# Reading a nanobody interface on DsrE

The target is the sulfur reduction protein DsrE, or possibly one domain of it.

Target sequence: MKVVFHIDELEKWSETGKNVKNLIKASPETTIVVSVNGIAITGYLDSANAEFLNLKEVVFHACANAMRANHVSESSLPEQVIVVPAGVLDLVELQSQGYAYIKP

The binder is a nanobody of 118 residues, numbered sequentially rather than by an antibody scheme.

Starting design: EVQLQASGGGLVQPGGSLRLSCAASGITSRIKAMSWYRQAPGKQREVVATIYSNGVISYQDSVEGRFTISRDMAKNTVYLQMNSLKPEDTAVYFCNAIVNGSGRFEYWGQGTQVTVSS

Here is the predicted structure of the unmutated complex.
């Protein structure tokens, strides 16, 4: 199974983190990508999300357009975060590969 | 900048195997993900397989179990082992790298033709 979790609201980081941890426990073989755009992009800089961002089982994508709009520099991101050119395109491409889409 | 060179395509019978290679050169320490894409005549380009720098691997549903993506870190090379090939796998295969910190987000290699035909 393949899943993409979409975060575009700041207040959804905590709930998404809990959902992802539960999914890892229930289905450890599932491939998990978290794709973040909108104002939620600033959550990559929030120390409250550090434990979630350190999960080695998860791939984290950051929308470059959202970073630009919210003045988030690539050098300020945690090193594991992967910058993608456009968050909407990222979501379309992942779903075309068979990723289930979840927006908590 | 990153340069990608893909090779290993060819003509093969159904049920056969091929191994594609994509060698990366340049600023390879900034590569976050490498992928194989394919494009069949008259179809849109699609992702076949991705390997992320943290070791996570993703396959398109139609190739999972038949194709294996791998990497050789010493050679900065990503491979696609294609087994149990079908005529519907016929396409031009491209490698792609996502690169952060260069001002350019991704790089593409030249395509290599794979033809599965009796």
């Amino acid at each position: 199974m393949k899943v993409v979790f979409h975060i575009d609201e700041l207040e959804k980081w905590s709930e998404t983190g809990k959902n992802v941890k539960n999914l890892i426990k229930a289905s450890p073989e599932t491939t998990i990508v978290v794709s973040v755009n909108g104002i939620a992009i600033t959550g990559y800089l929030d120390s409250a999300n550090a434990e979630f961002l350190n999960l080695k089982e998860v791939v984290f994508h950051a929308c470059a357009n959202a970073m630009r709009a919210n003045h988030v520099s690539e050098s300020s991101l945690p090193e594991q975060v992967i910058v993608v050119p456009a968050g909407v395109l990222d979501l379309v491409e992942l779903q075309s590969q068979g990723y289930a889409y979840i927006k908590p | 900048e990153v340069q990608l060179q893909a090779s290993g395509g060819g003509l093969v019978q159904p049920g056969g195997s091929l191994r594609l290679s994509c060698a990366a050169s340049g600023i390879t320490s900034r590569i976050k993900a490498m992928s194989w894409y394919r494009q069949a005549p008259g179809k849109q380009r699609e992702v076949v397989a991705t390997i992320y720098s943290n070791g996570v691997i993703s396959y398109q549903d139609s190739v999972e179990g038949r194709f294996t993506i791998s990497r050789d870190m010493a050679k900065n090379t990503v491979y696609l082992q294609m087994n149990s090939l079908k005529p519907e796998d016929t396409a031009v295969y491209f490698c792609n790298a996502i690169v952060n910190g260069s001002g350019r987000f991704e790089y593409w290699g030249q395509g290599t033709q794979v033809t599965v035909s009796s």

The site spans target strands (K2, V59, H61, I82 to V84), loops (K56 to V58, L77 to V81, P85, Y99) and helices (A64, E74, E93, Q97). The nanobody meets it with all three CDR loops and some framework. All structures and binding outcomes here are computational predictions, not measurements.

Each design is compared with the reference, the best design so far, initially the starting one. Mutations are always in the binder, and the residues they contact belong to the target.

## CDR2, CDR3 and the target's strands

What do I57S and N100Q do? I57 in CDR2 only grazes target T31. N100 in CDR3 packs against E74 and V83 and hydrogen-bonds to the V83 backbone.

Result: The design scores far below the reference, with no reliable pose. Glutamine's extra carbon may misplace the amide, though serine could also deprive CDR2 of hydrophobic support.

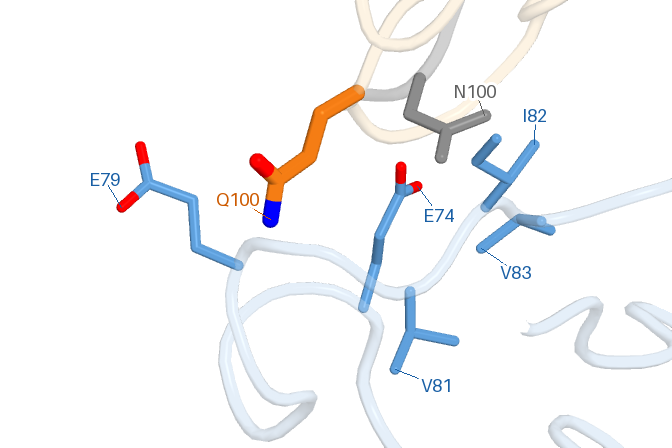
N100Q near target E74, I82 and V83, with the old side chain gray, the new one orange and target residues blue. Each close-up shows one of several predicted models, with close polar atoms joined by dashes; the discussion ignores those that don't recur across predictions.

How does Y52I fare with G101T? Y52 in CDR2 lies against target V59, H61 and I82, while the G101 backbone in CDR3 hydrogen-bonds to E74.

Result: The calculation strongly disfavors the pair and cannot place the binder confidently. Isoleucine may cover less surface than the ring, and threonine may restrict a turn that glycine allows.

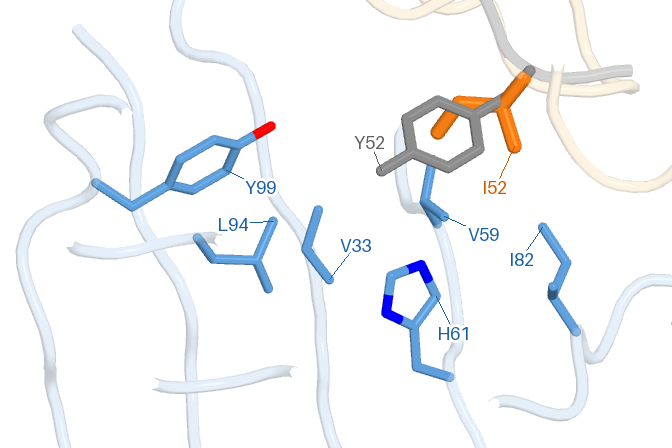
Y52I overlaid on the reference pose, near target V59, H61 and I82.

What follows from N100S and F105N? N100 bonds to the target's V83 backbone, and F105, also in CDR3, rests on A64, V83 and P85.

Result: The predicted effect is strongly negative, and the pose is uncertain. Serine may fall short of the backbone, while asparagine offers less to a nonpolar patch.

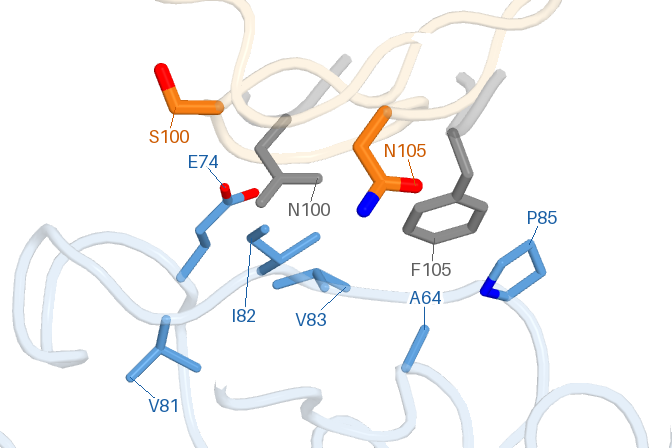
N100S and F105N beside target A64, E74, V83 and P85.

What if F105N comes with S58D instead? S58 in CDR2 touches and hydrogen-bonds to target Y99, and F105 covers the patch around V83.

Result: This design scores below the reference. D58 keeps the Y99 bond and adds a salt bridge to K2, N105 bonds to E74, and binder R30 pairs with E79. However, position 105 leaves its patch and binder Y52 loses its packing on H61. The polar gains apparently do not repay the lost packing.

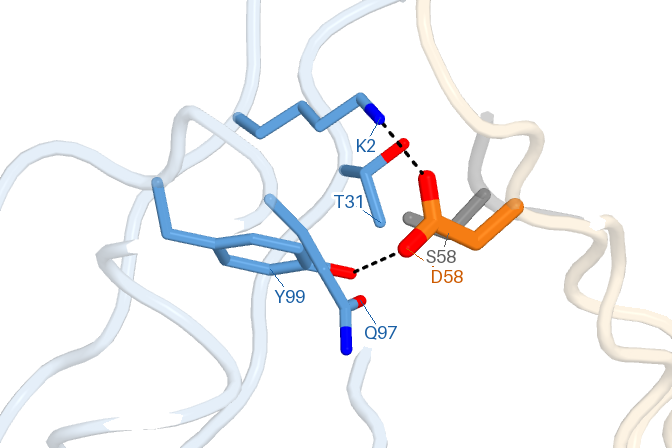
S58D near target K2, Q97 and Y99.

How do S58Y and Y59W affect the complex? S58 bonds to target Y99, and neighboring Y59 bonds to K2 through its backbone.

Result: They are predicted to destabilize it greatly, leaving no dependable pose. Two enlarged side chains may crowd this close approach.

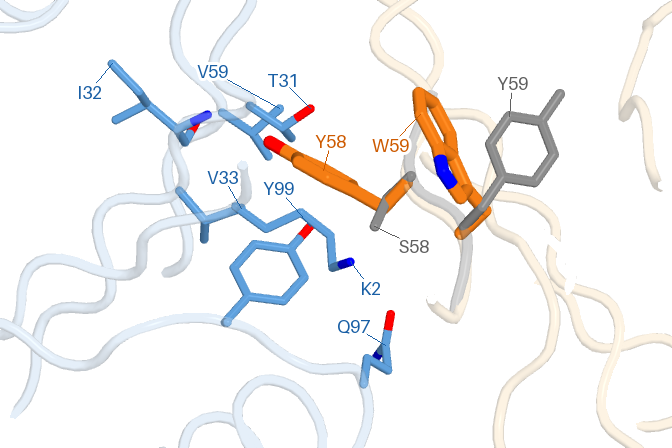
S58Y and Y59W overlaid on the reference pose, near target K2, Q97 and Y99.

What happens with Y52E and I98Q? Y52 covers target V59, H61 and I82, and I98 in CDR3 lightly brushes I82 and V83.

Result: The pair scores far below the reference and has no convincing placement. Burying a charge and an amide against mostly nonpolar strands is probably costly.

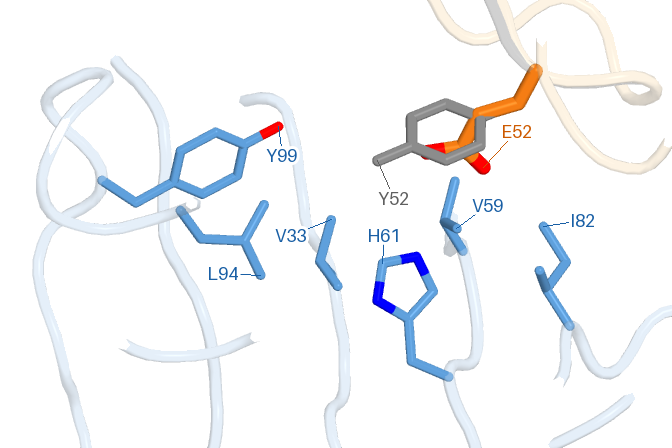
Y52E overlaid on the reference pose, near target V59, H61 and I82.

## The loop around E79 and the contacts near Y99

What comes of V56R with N100M? V56 in CDR2 packs on target V59, and N100 sits against E74 and V83.

Result: The predicted effect is large and negative, with the pose unresolved. Methionine cannot make the amide's hydrogen bond, and arginine may suit V59 poorly.

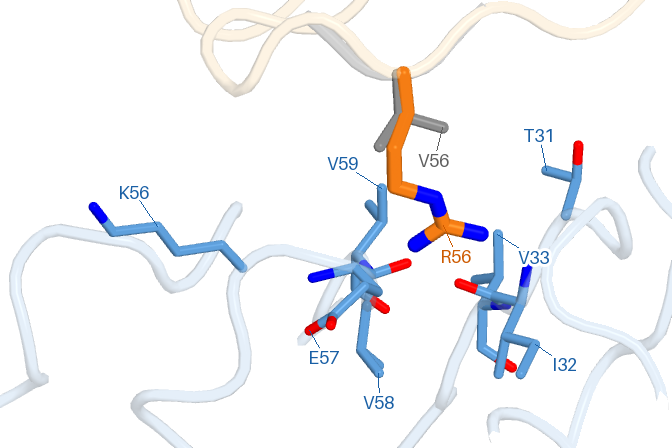
V56R overlaid on the reference pose, near target K56, E57 and V59.

How do N100R and F105E compare with the reference? N100 bonds to the target's V83 backbone, and F105 contacts A64, V83 and P85.

Result: The design scores above it and becomes the new reference, carrying both mutations forward. R100 forms salt bridges with E74 and E79 and hydrogen-bonds to the backbone of E74, L77, P78 and E79. E105 touches A64, V84 and P85 and pairs with target R68. In the framework, Y37 gains a bond to E93, and Q60 packs on Q97. Arginine's reach and charge plausibly suit the acidic loop, although neither mutation is tested alone.

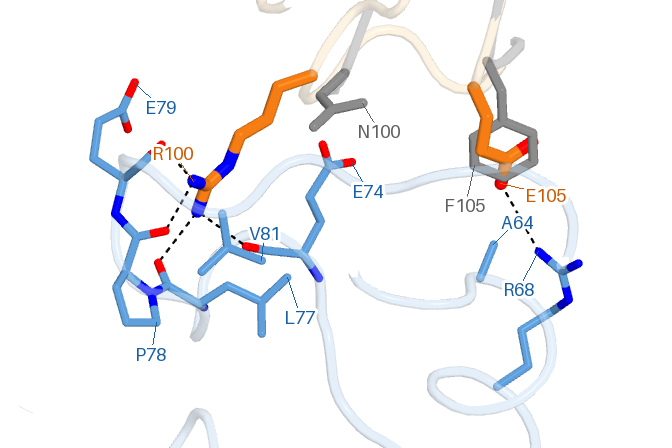
N100R and F105E among target A64, R68, E74 and E79.

What is the effect of S58N and G101M? S58 now bonds to both Q97 and Y99 on the target, and the G101 backbone bonds to E74.

Result: The pair is heavily disfavored by the calculation, which finds no trustworthy pose. Both positions may have little room for larger residues.

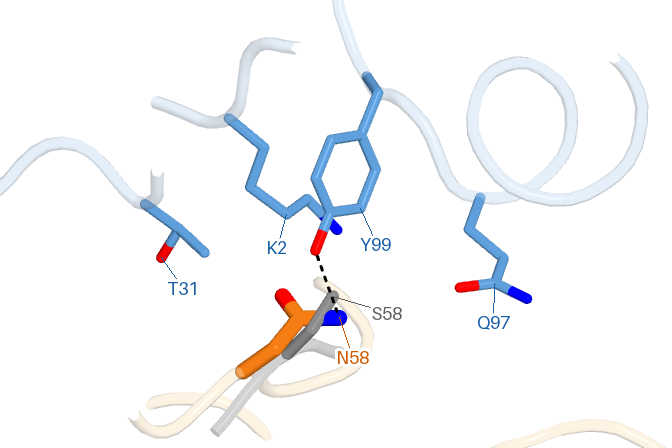
S58N near target K2, Q97 and Y99.

How do Y52F and R100I fare? Y52 now hydrogen-bonds to target H61 besides packing there, and R100 engages E74 and L77 to E79.

Result: The design scores far below the reference, without a settled pose. Both mutations remove hydrogen-bonding groups, so the cost of losing tyrosine's hydroxyl alone is unknown.

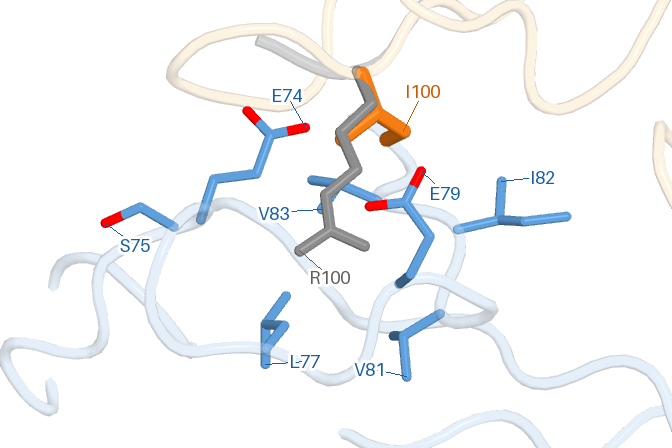
R100I overlaid on the reference pose, near target E74, L77 and E79.

What about S58D with R100N? S58 bonds to target Q97 and Y99, and R100 holds two salt bridges.

Result: A large destabilization is predicted, and the placement is unreliable. Asparagine supports a pose in the starting design but cannot replace arginine's charge, and D58 may add to the cost.

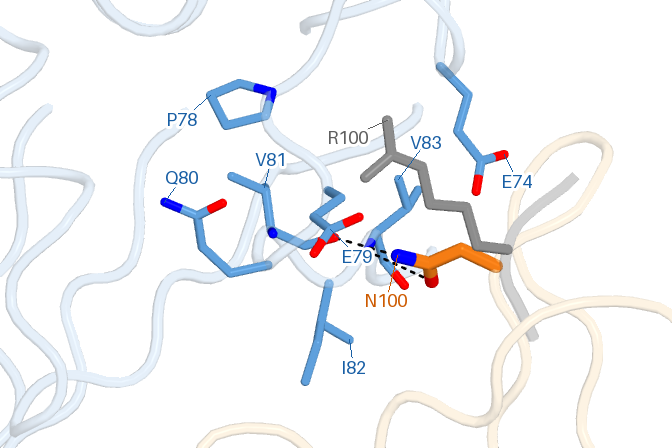
R100N near target E74, E79 and V83.

What if R100N accompanies E105N? R100 pairs with target E74 and E79, and E105 with R68.

Result: The predicted effect is negative. N100 bonds to the backbone of V81 and V83, and N105 bonds to E74, with both touching V83. These neutral contacts seem a poor exchange for the lost salt bridges.

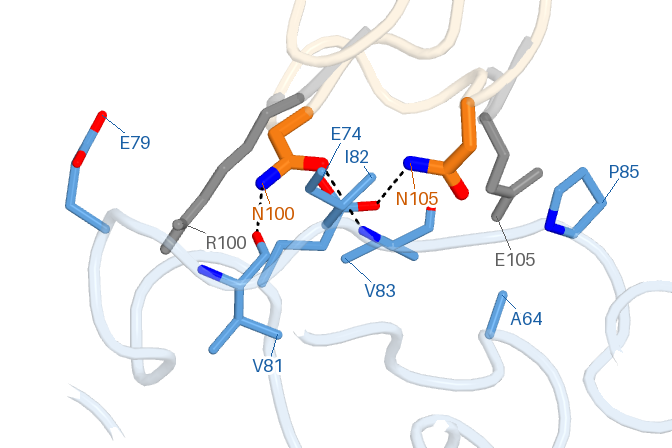
R100N and E105N among target A64, E74, V81 and V83.

What do S58H and R100W do? S58 lies against target Y99, and R100 bonds repeatedly to the backbone around P78.

Result: The calculation sharply disfavors them and yields no firm pose. Tryptophan lacks arginine's charge and flexibility, and histidine may crowd Y99.

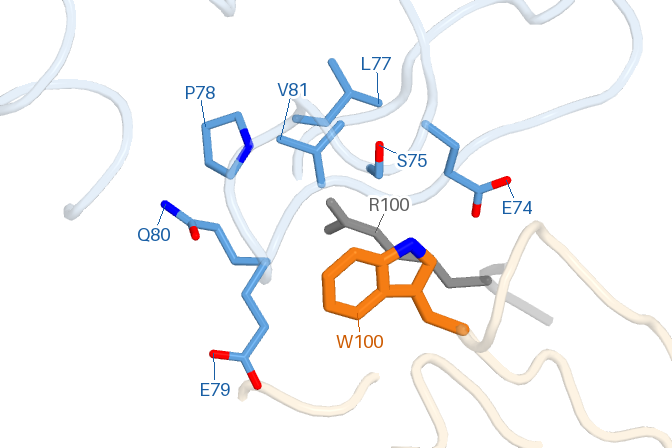
R100W near target E74, L77, P78 and E79.

## The surface from V59 to P85

How does V56I fare with E105F? V56 touches target V59, while E105 contacts A64, V84 and P85 and pairs with R68.

Result: The pair is predicted to stabilize the complex, and both mutations enter the reference. I56 reaches E57 as well as V59, and the restored F105 packs on A64 and V83. The R68 salt bridge therefore seems dispensable here, and added nonpolar contact may explain the gain.

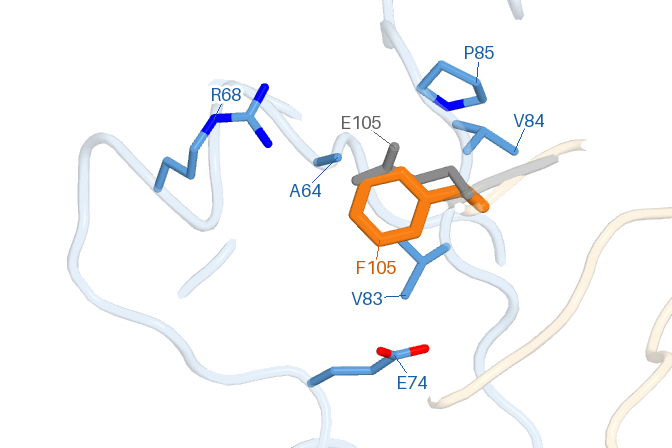
E105F near target A64, R68, V83 and P85.

What follows from N54I and S102Y? N54 in CDR2 now only skims target K56, V58 and V59, and S102 in CDR3 skims E74.

Result: The design scores far below the reference. I54 remains a marginal contact, Y102 finds no steady partner, and binder Q60 and D61 lose contacts with Q97. The local contacts do not explain so large a drop.

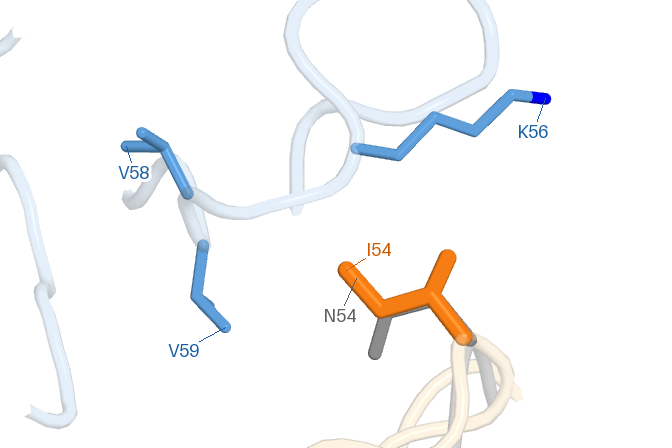
N54I beside target K56, V58 and V59.

How do Y52T and I57R affect the complex? Y52 spans target V59, H61 and I82, whereas I57 hardly reaches T31.

Result: The predicted effect is strongly negative, and no clear pose emerges. Threonine probably leaves the strands underpacked, though arginine may also disturb CDR2.

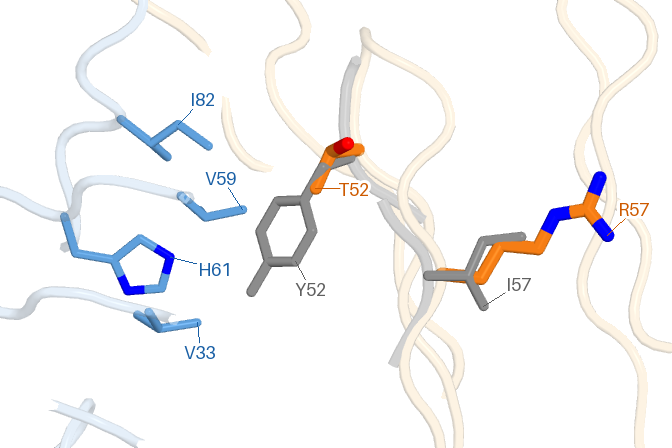
Y52T and I57R overlaid on the reference pose, near target V59, H61 and I82.

What happens with I98F and S102D? I98 now packs on target I82, and S102 makes faint contact with E74.

Result: The calculation favors the pair, and both mutations are kept. F98 covers I82 and V84, while D102 stays peripheral. Binder N54 gains a bond to the K56 backbone and R100 packs on L77, although S58 loses its bond to Q97. The ring's wider coverage is a plausible cause, but its share is not isolated.

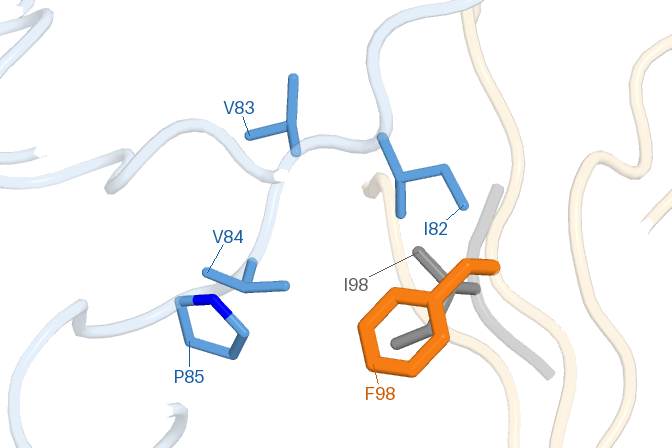
I98F beside target I82, V83, V84 and P85.

## The whole interface

The best design overall is this last one, carrying V56I, I98F, N100R and S102D. It scores far above the start, with a confidently predicted interface.

Final design: EVQLQASGGGLVQPGGSLRLSCAASGITSRIKAMSWYRQAPGKQREVVATIYSNGIISYQDSVEGRFTISRDMAKNTVYLQMNSLKPEDTAVYFCNAFVRGDGRFEYWGQGTQVTVSS

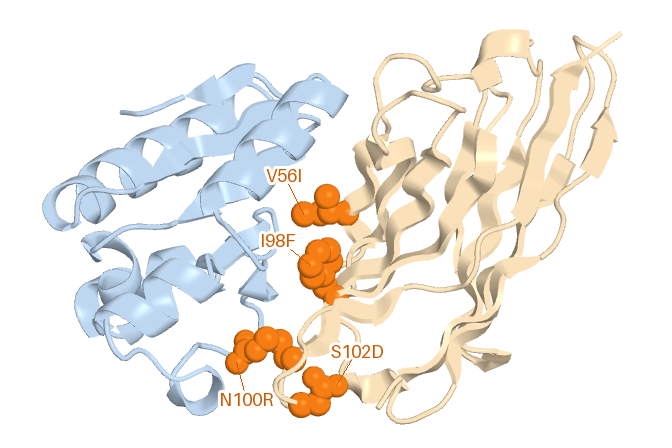
The final complex, with the target pale blue, the binder pale orange and side chains that differ from the start as orange spheres.

The predictions favor hydrophobic coverage of the target's strands: binder Y52 on V59 and I82, I56 on V59, F98 on I82 and V84, and F105 on A64, V83 and P85. Beside this surface they favor a long, positive side chain, R100, which pairs with E74 and bonds to the nearby loop backbone. Small residues appear to suit binder positions 58 and 101, where serine bonds to Y99 and glycine to E74. Framework Y37 and D61 add polar contacts with target E93, K2 and Q97.

The predictions disfavor designs that replace Y52, R100 or G101, enlarge S58, or put asparagine at 105. Because mutations come in pairs, these warnings apply most firmly to the combinations tried.